Biochemist: The target is a DUF177 domain-containing protein from a Flavobacteriales bacterium: MEEFNIKIKGVADGKHYHSFVIDDSFFNDYNNSEIKNANILASVTLEKKLDRLSLFVNLDGKVNNMLCDICAEKISLDINSKNRIQIHDDENNFQNKDEEVLCINPSEKEINIKHLLFEFVNLALPTKRQHKINADGTSNCNQEMLDLISKYTNPTKNMSDPRWDKLKTIK

The starting design is a 63-residue minibinder: NEKKLRKLFFHLFFRFFFQFNFLSEKIKRISKRRKRRLSKKQFKKVREFLRSAIEFFEFFKKR

Predicted complex (target, then binder):
């Protein structure tokens, strides 16, 4: 009941701090989640200014057992993000800049932010999920896999051309 | 050897499948909650997804 719930009614003006852990069990409710192994600290601040409520969500941690987009071997990805959401009870009372808005029923005393956290974790995933490239340009990916991919990216080079073979012998 | 390439193909296929499902569900939730627009960060993710999907299909289309 209280997991990922934040009280929004009767809160004083100012900042209210909450902390949640996003671990493997978090994703049990999401059958189609790409992420299944994680250890992420969600630092959430509820801020009330007059009649306005905002959430500030800071994610800091790791997602594990993901796959490299180059070699398909396991990789861990760092999660670091900051997001802001404005909360309001009526679409007509809100002017949005470039920020996401969460609409709530006026009667609600608390909000559950589990799905918001799920969305923010997914949005925080790096676009490029690959092993690092060394300073000399070599990859930390599995070399056997890199060699195999190379064969499929240049199929015309595997075709023989007798003219080139003859030129090698002339020189 | 074919097993490893099949693993890579399925990884990339399912990665795009998960991203497509995630973005589709997020757009549905924004519409249901009567939000006005996606954030700039969210639009950037949509653009990055589309570029990656094009690269993925061109990579495997040549096969």
């Amino acid at each position: 009941m209280e997991e990922f719930n934040i009280k929004i009614k009767g809160v004083a003006d100012g900042k209210h701090y909450h902390s949640f852990v996003i671990d493997d069990s978090f994703f049990n409710d999401y059958n189609n989640s790409e992420i299944k192994n994680a250890n992420i600290l969600a630092s959430v601040t509820l801020e009330k200014k007059l009649d306005r409520l905002s959430l500030f969500v800071n994610l800091d941690g790791k997602v594990n057992n993901m796959l490299c987009d180059i070699c398909a071997e396991k990789i861990s990805l760092d999660i670091n993000s900051k997001n802001r959401i404005q909360i309001h009870d009526d679409e007509n009372n809100f002017q949005n800049k470039d920020e996401e808005v969460l609409c709530i029923n006026p009667s609600e005393k608390e909000i559950n932010i589990k799905h918001l956290l799920f969305e923010f974790v997914n949005l925080a995933l790096p676009t490029k999920r690959q092993h690092k490239i060394n300073a000399d340009g070599t990859s930390n990916c599995n070399q056997e896999m890199l060699d195999l991919i190379s064969k499929y990216t240049n199929p015309t080079k595997n075709m023989s051309d007798p003219r080139w073979d003859k030129l090698k012998t002339i020189k | 050897n074919e097993k490893k390439l099949r693993k890579l193909f399925f990884h990339l296929f399912f990665r795009f499948f998960f991203q497509f499902n995630f973005l589709s569900e997020k757009i549905k939730r924004i519409s249901k909650r009567r939000k006005r627009r996606l954030s700039k960060k969210q639009f950037k993710k949509v653009r990055e997804f589309l570029r990656s999907a094009i690269e993925f299909f061109e990579f495997f289309k040549k096969r």

How does it sit?

Structural biologist: It has two helices joined by a loop, and no reliable placement on the target. All structures and binding outcomes here are computed, not measured.

Biochemist: What do N to M at position 1, R to K at 37 and R to L at 63 do to affinity?

Structural biologist: They raise predicted affinity, making this mutant the parent. A pose emerges with the binder's ends at target Y152: L63 packs there and M1 grazes it. Loop residue K37 has no steady partner. Hydrophobic ends may help, but the mutations aren't separated.

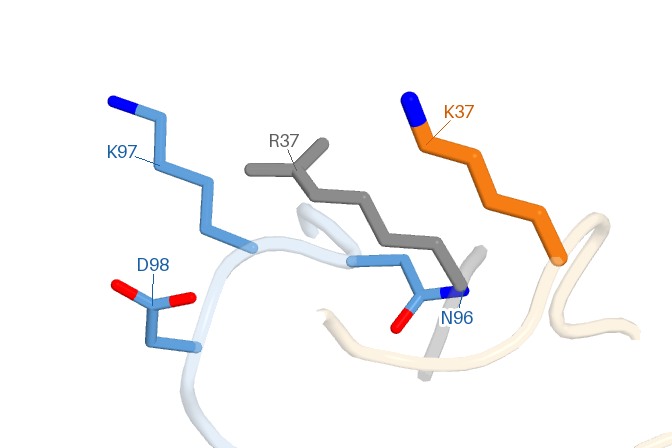
R to K at binder position 37 near target N96, K97 and D98, with the old side chain gray, the new orange and target residues blue. These views use one predicted model apiece and draw its polar contacts as dashes; the text goes by what most predictions agree on, which may be fewer bonds.

Biochemist: Could L to M at position 5, in the first helix, cost some grip?

Structural biologist: No, the modelled grip is unchanged, so the parent stays. Both hydrophobic side chains pack against target L148 and Y152.

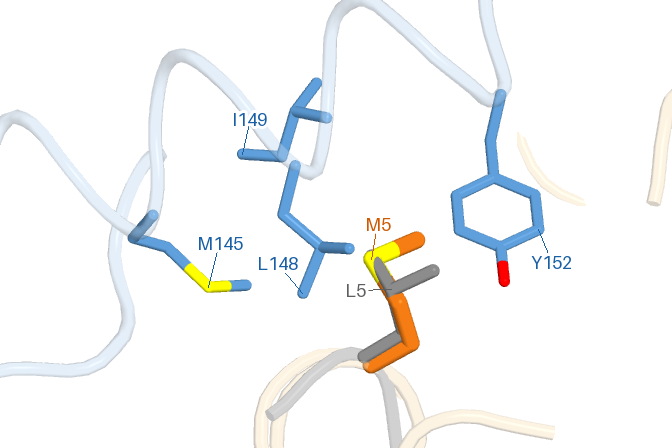
L to M at position 5, with target M145, L148, I149 and Y152.

Biochemist: What's the likely effect of K to I at position 4, L to K at 12 and E to Y at 58?

Structural biologist: A predicted loss, so we keep the parent. In its first helix, K4 forms a salt bridge with target E144 and L12 rests against target D69; E58, in the second, has no steady contact. The mutant has no dependable pose, leaving the cause unclear.

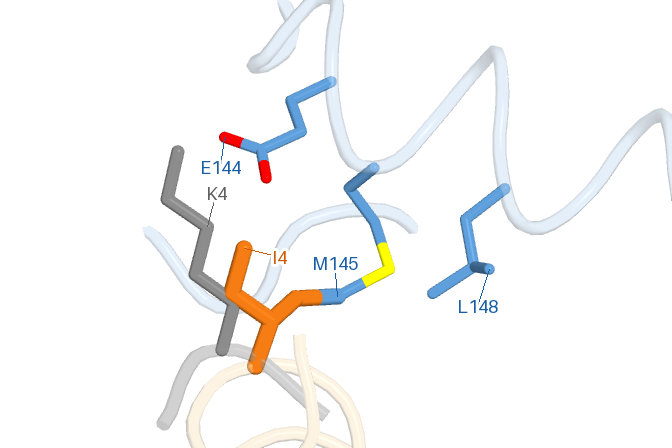
K to I at position 4, with target E144, M145 and L148.

Biochemist: Do K to N at position 4, S to N at 39 and K to Y at 61 reduce binding?

Structural biologist: No, predicted binding holds, and the parent stands. N4 still touches target M145 without the E144 salt bridge, suggesting that bridge is dispensable. Loop position 39 stays against target D98, which gains a hydrogen bond from binder K40's backbone. Position 61 remains unengaged.

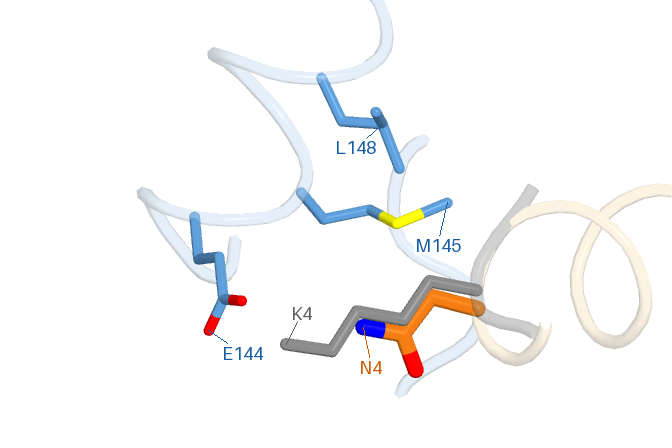
K to N at position 4, with target E144, M145 and L148.

Biochemist: How does affinity respond to L to W at position 5, F to Q at 18 and K to T at 41?

Structural biologist: It falls in the prediction, so these are dropped. No trustworthy pose remains. Tryptophan may crowd L5's site, glutamine removes the first-helix ring against target N32 and E34, and threonine may not reach K41's hydrogen-bond partners, target N83 and the K82 backbone.

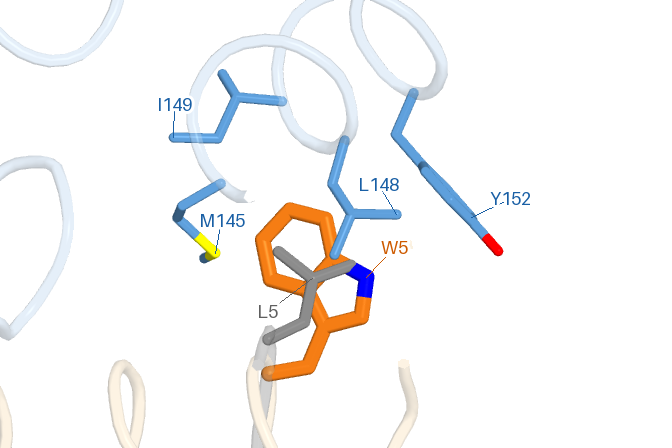
L to W at position 5, with target M145, L148, I149 and Y152.

Biochemist: Could K to R at position 4, F to N at 18 and E to M at 48 weaken the hold?

Structural biologist: Yes, the modelled hold loosens and the pose becomes uncertain, so the parent stays. Arginine retains the charge, while methionine gives up E48's hydrogen bond to target T127. Both mutants lacking F18 suffer, implicating that ring without isolating it.

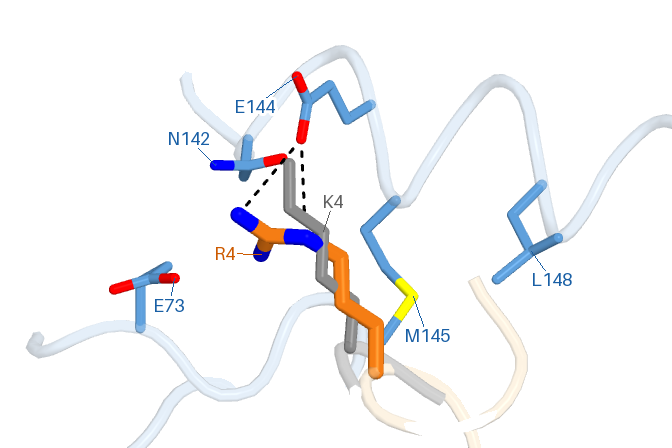
K to R at position 4, with target E73, N142, E144, M145 and L148.

Biochemist: What should we expect from R to Y at position 36 and S to T at 39, in the loop?

Structural biologist: A predicted gain in binding, and this becomes the parent. R36 only brushes target N96, and Y36 has no steady partner. T39 extends serine's contact with target D98 to E99 and E100, perhaps through its extra methyl, and binder K40's backbone bonds to D98.

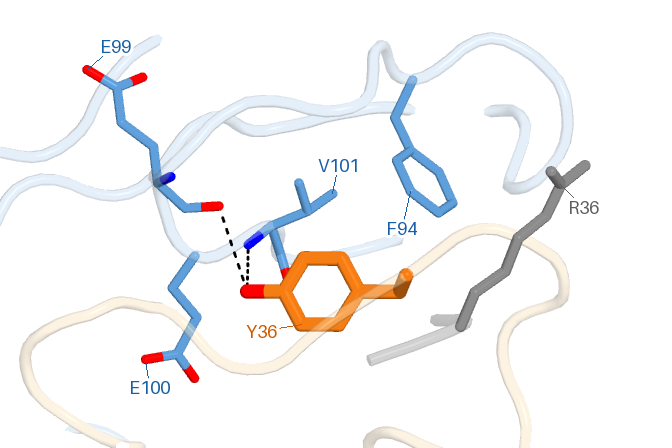
R to Y at position 36, with target F94, E99, E100 and V101.

Biochemist: Does F to Y at position 16, in the first helix, reduce binding?

Structural biologist: No, predicted binding increases, and we keep it. Neither ring makes steady contact, so the benefit may be indirect. Binder K26 and Q42 now pack against target L123, and Y36 against target C103.

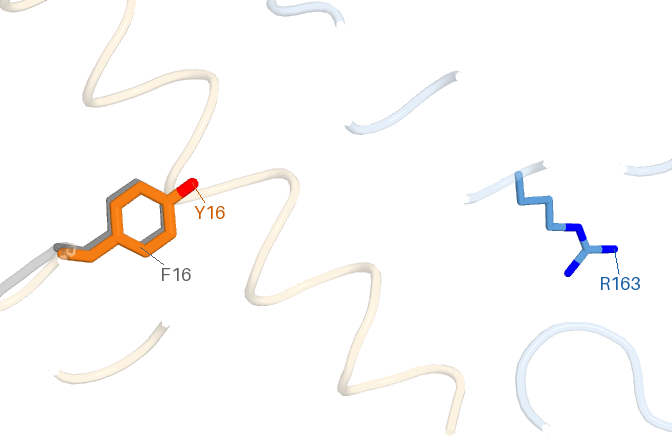
F to Y at position 16, with target R163.

Biochemist: What does K to F at position 26, further along that helix, do to affinity?

Structural biologist: It raises computed affinity and joins the parent. Lysine's salt bridges to target E100 and E119 go, while the ring keeps the packing against E119 and L123. That patch probably values nonpolar surface over charge.

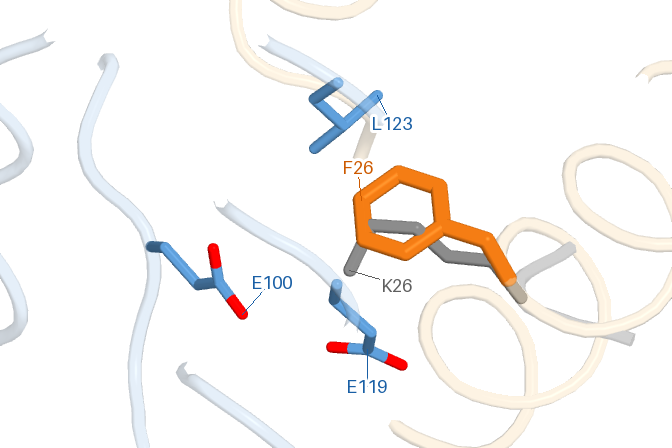
K to F at position 26, with target E100, E119 and L123.

Biochemist: Could L to M at position 5 with E to M at 48 cost some grip?

Structural biologist: No, the predicted grip stays as before, as does the parent. M5 touches target L148 as well as Y152. M48, in the second helix, packs against target T127 instead of hydrogen bonding, so that bond seems optional.

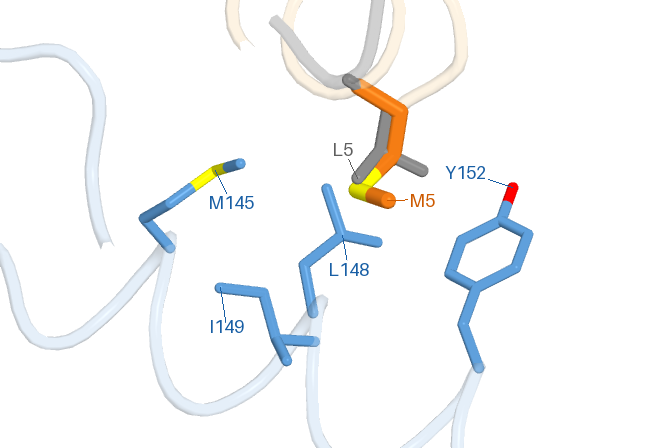
L to M at position 5, with target M145, L148, I149 and Y152.

Biochemist: What's the likely effect of L to R at position 12, K to L at 41 and K to P at 62?

Structural biologist: A predicted loss in binding, so none is kept. R12 adds a hydrogen bond to target D69's backbone, but binder H11 loses its bond to D69. L41 forfeits the bonds to target K82 and N83. Proline replaces an unengaged lysine, skims target R163 and may fray the second helix's end.

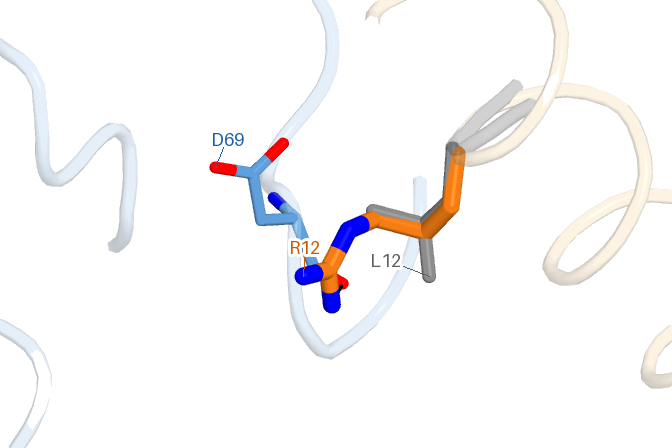
L to R at position 12, with target D69.

Biochemist: Does K to L at position 4 reduce binding?

Structural biologist: No, it improves the predicted binding, giving a new parent. Leucine trades the salt bridge for packing across target E144, M145 and L148, though binder L8 loses contacts. This largely hydrophobic patch may suit an uncharged, helix-favoring residue.

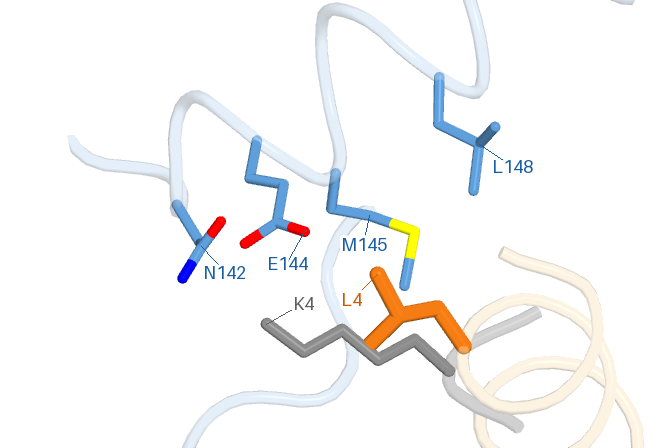
K to L at position 4, with target N142, E144, M145 and L148.

Biochemist: What happens to affinity with L to V at position 38, Q to K at 42 and F to L at 49?

Structural biologist: It rises in the model, and all three carry forward. Previously unengaged, position 38 now packs against target E100 and 49 grazes target T127. K42 swaps glutamine's hydrogen bond to E100 for a salt bridge and takes over from K41 in bonding to target N83. The pose shifts, bringing binder L5 onto target I170 and L8 onto target A72 and K166. No single mutation can claim the credit.

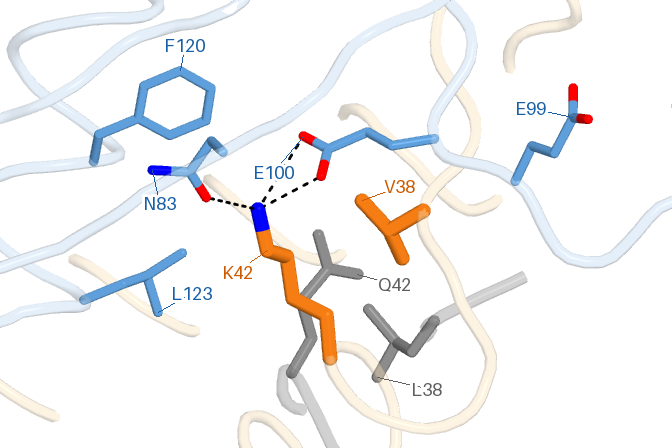
Q to K at position 42 and L to V at 38, with target N83, E99, E100, F120 and L123.

Biochemist: Could V to H at position 38 and S to T at 52 loosen the grip?

Structural biologist: Yes, the predicted grip loosens sharply, and the parent stays. H38 hardly reaches target E100, and T52, in the second helix, loses serine's faint contact with target R163 and W164. Binder L5, L8 and F9 also leave target I170, K166 and L167, which may matter more.

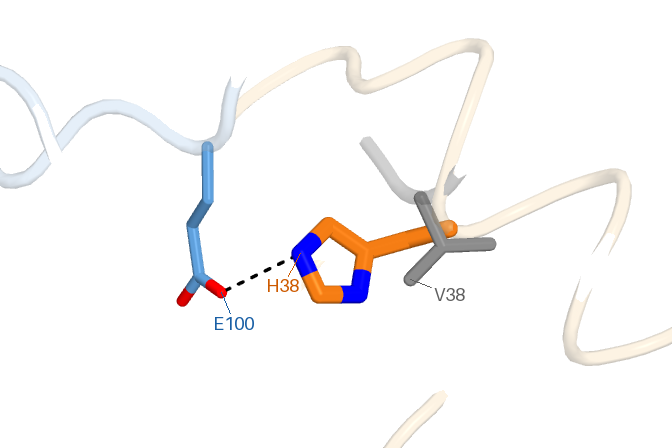
V to H at position 38, with target E100 and the old binder laid onto the new pose.

Biochemist: What's the likely effect of M to I at position 1?

Structural biologist: No real change in predicted binding, so methionine stays. Either hydrophobic residue rests against target L148.

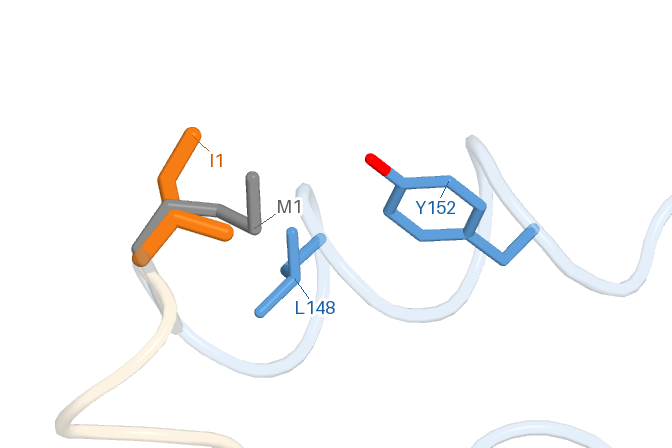
M to I at position 1, with target L148 and Y152.

Biochemist: Does R to L at position 29, in the first helix, reduce binding?

Structural biologist: Yes, predicted binding drops steeply, so arginine stays. It packs against target H115 and forms a salt bridge with E119; leucine does neither. The pose shifts and the same L5, L8 and F9 contacts go, suggesting R29 positions the whole helix.

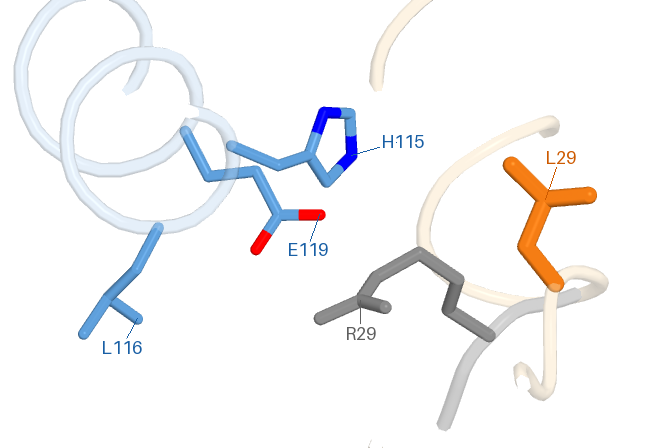
R to L at position 29, with target H115, L116 and E119.

Biochemist: What does L to A at position 4 do to affinity?

Structural biologist: Nothing meaningful in the prediction, and leucine stays. Alanine reaches only target M145, so leucine's earlier gain probably owes little to its wider packing.

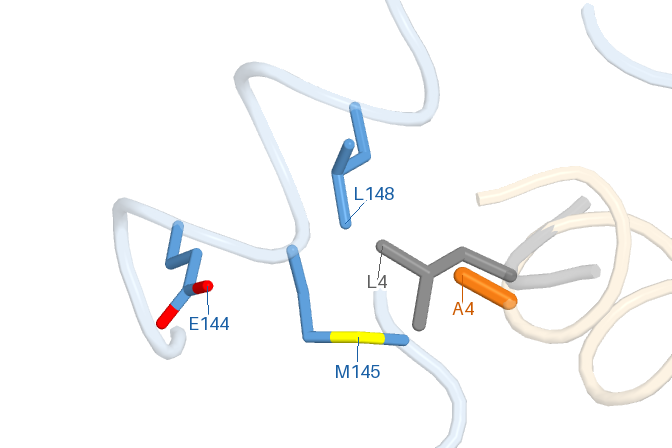
L to A at position 4, with target E144, M145 and L148.

Biochemist: Could L to F at position 23, in the first helix, cost some grip?

Structural biologist: Yes, a great deal in the model, so it is dropped. The ring packs against target L123, which leucine only brushes, yet binder L5, L8 and F9 again leave target I170, K166 and L167. The added bulk may lever the helix away.

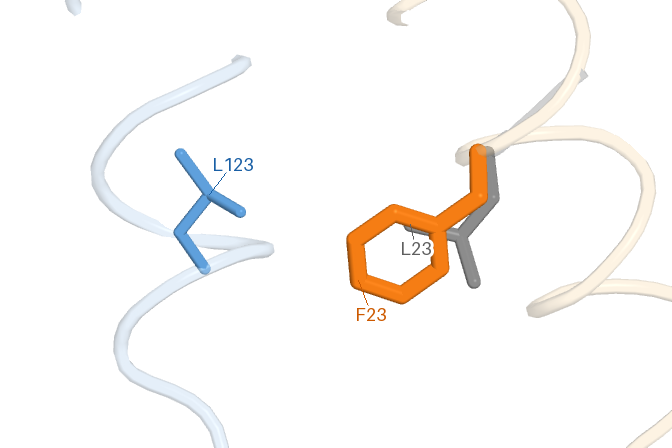
L to F at position 23, with target L123.

Biochemist: Which design is best overall?

Structural biologist: The parent that gains V38, K42 and L49, with a confident interface and far better predicted binding than the start: MEKLLRKLFFHLFFRYFFQFNFLSEFIKRISKRRKYKVTKKKFKKVRELLRSAIEFFEFFKKL

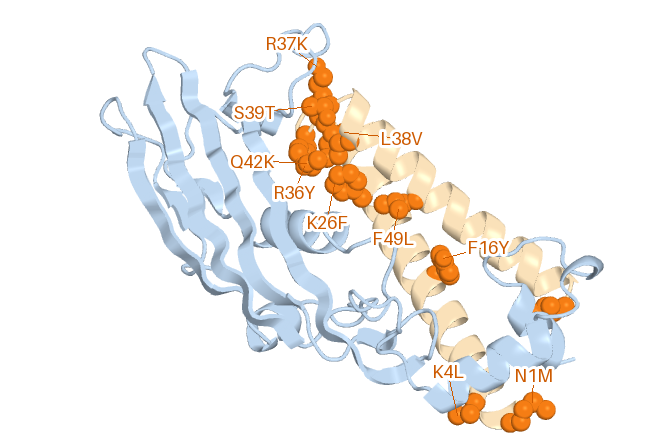
The final complex, with the target pale blue, the binder pale orange and side chains that differ from the start as orange spheres.

Biochemist: What does this target want from a binder?

Structural biologist: The predictions favor hydrophobic residues at binder positions 5, 8, 9, 56, 59 and 63 against the target's helix from W164 to I170, and rings at 18 by target N32 to E34 and at 22 and 26 by target E119 and L123. Tyrosine beats phenylalanine at 16, which ends up against target W164. Positive charges suit binder 29 and 42, paired with target E119 and E100, while compact V38 and T39 fit the acidic stretch from D98 to E100. Position 4 accepts leucine or alanine.

They argue against phenylalanine at 23, leucine at 29 and, less certainly, histidine at 38 with threonine at 52, polar residues at 18 or positive charge at 12. An extra local contact is a poor trade if the first helix loses its seat.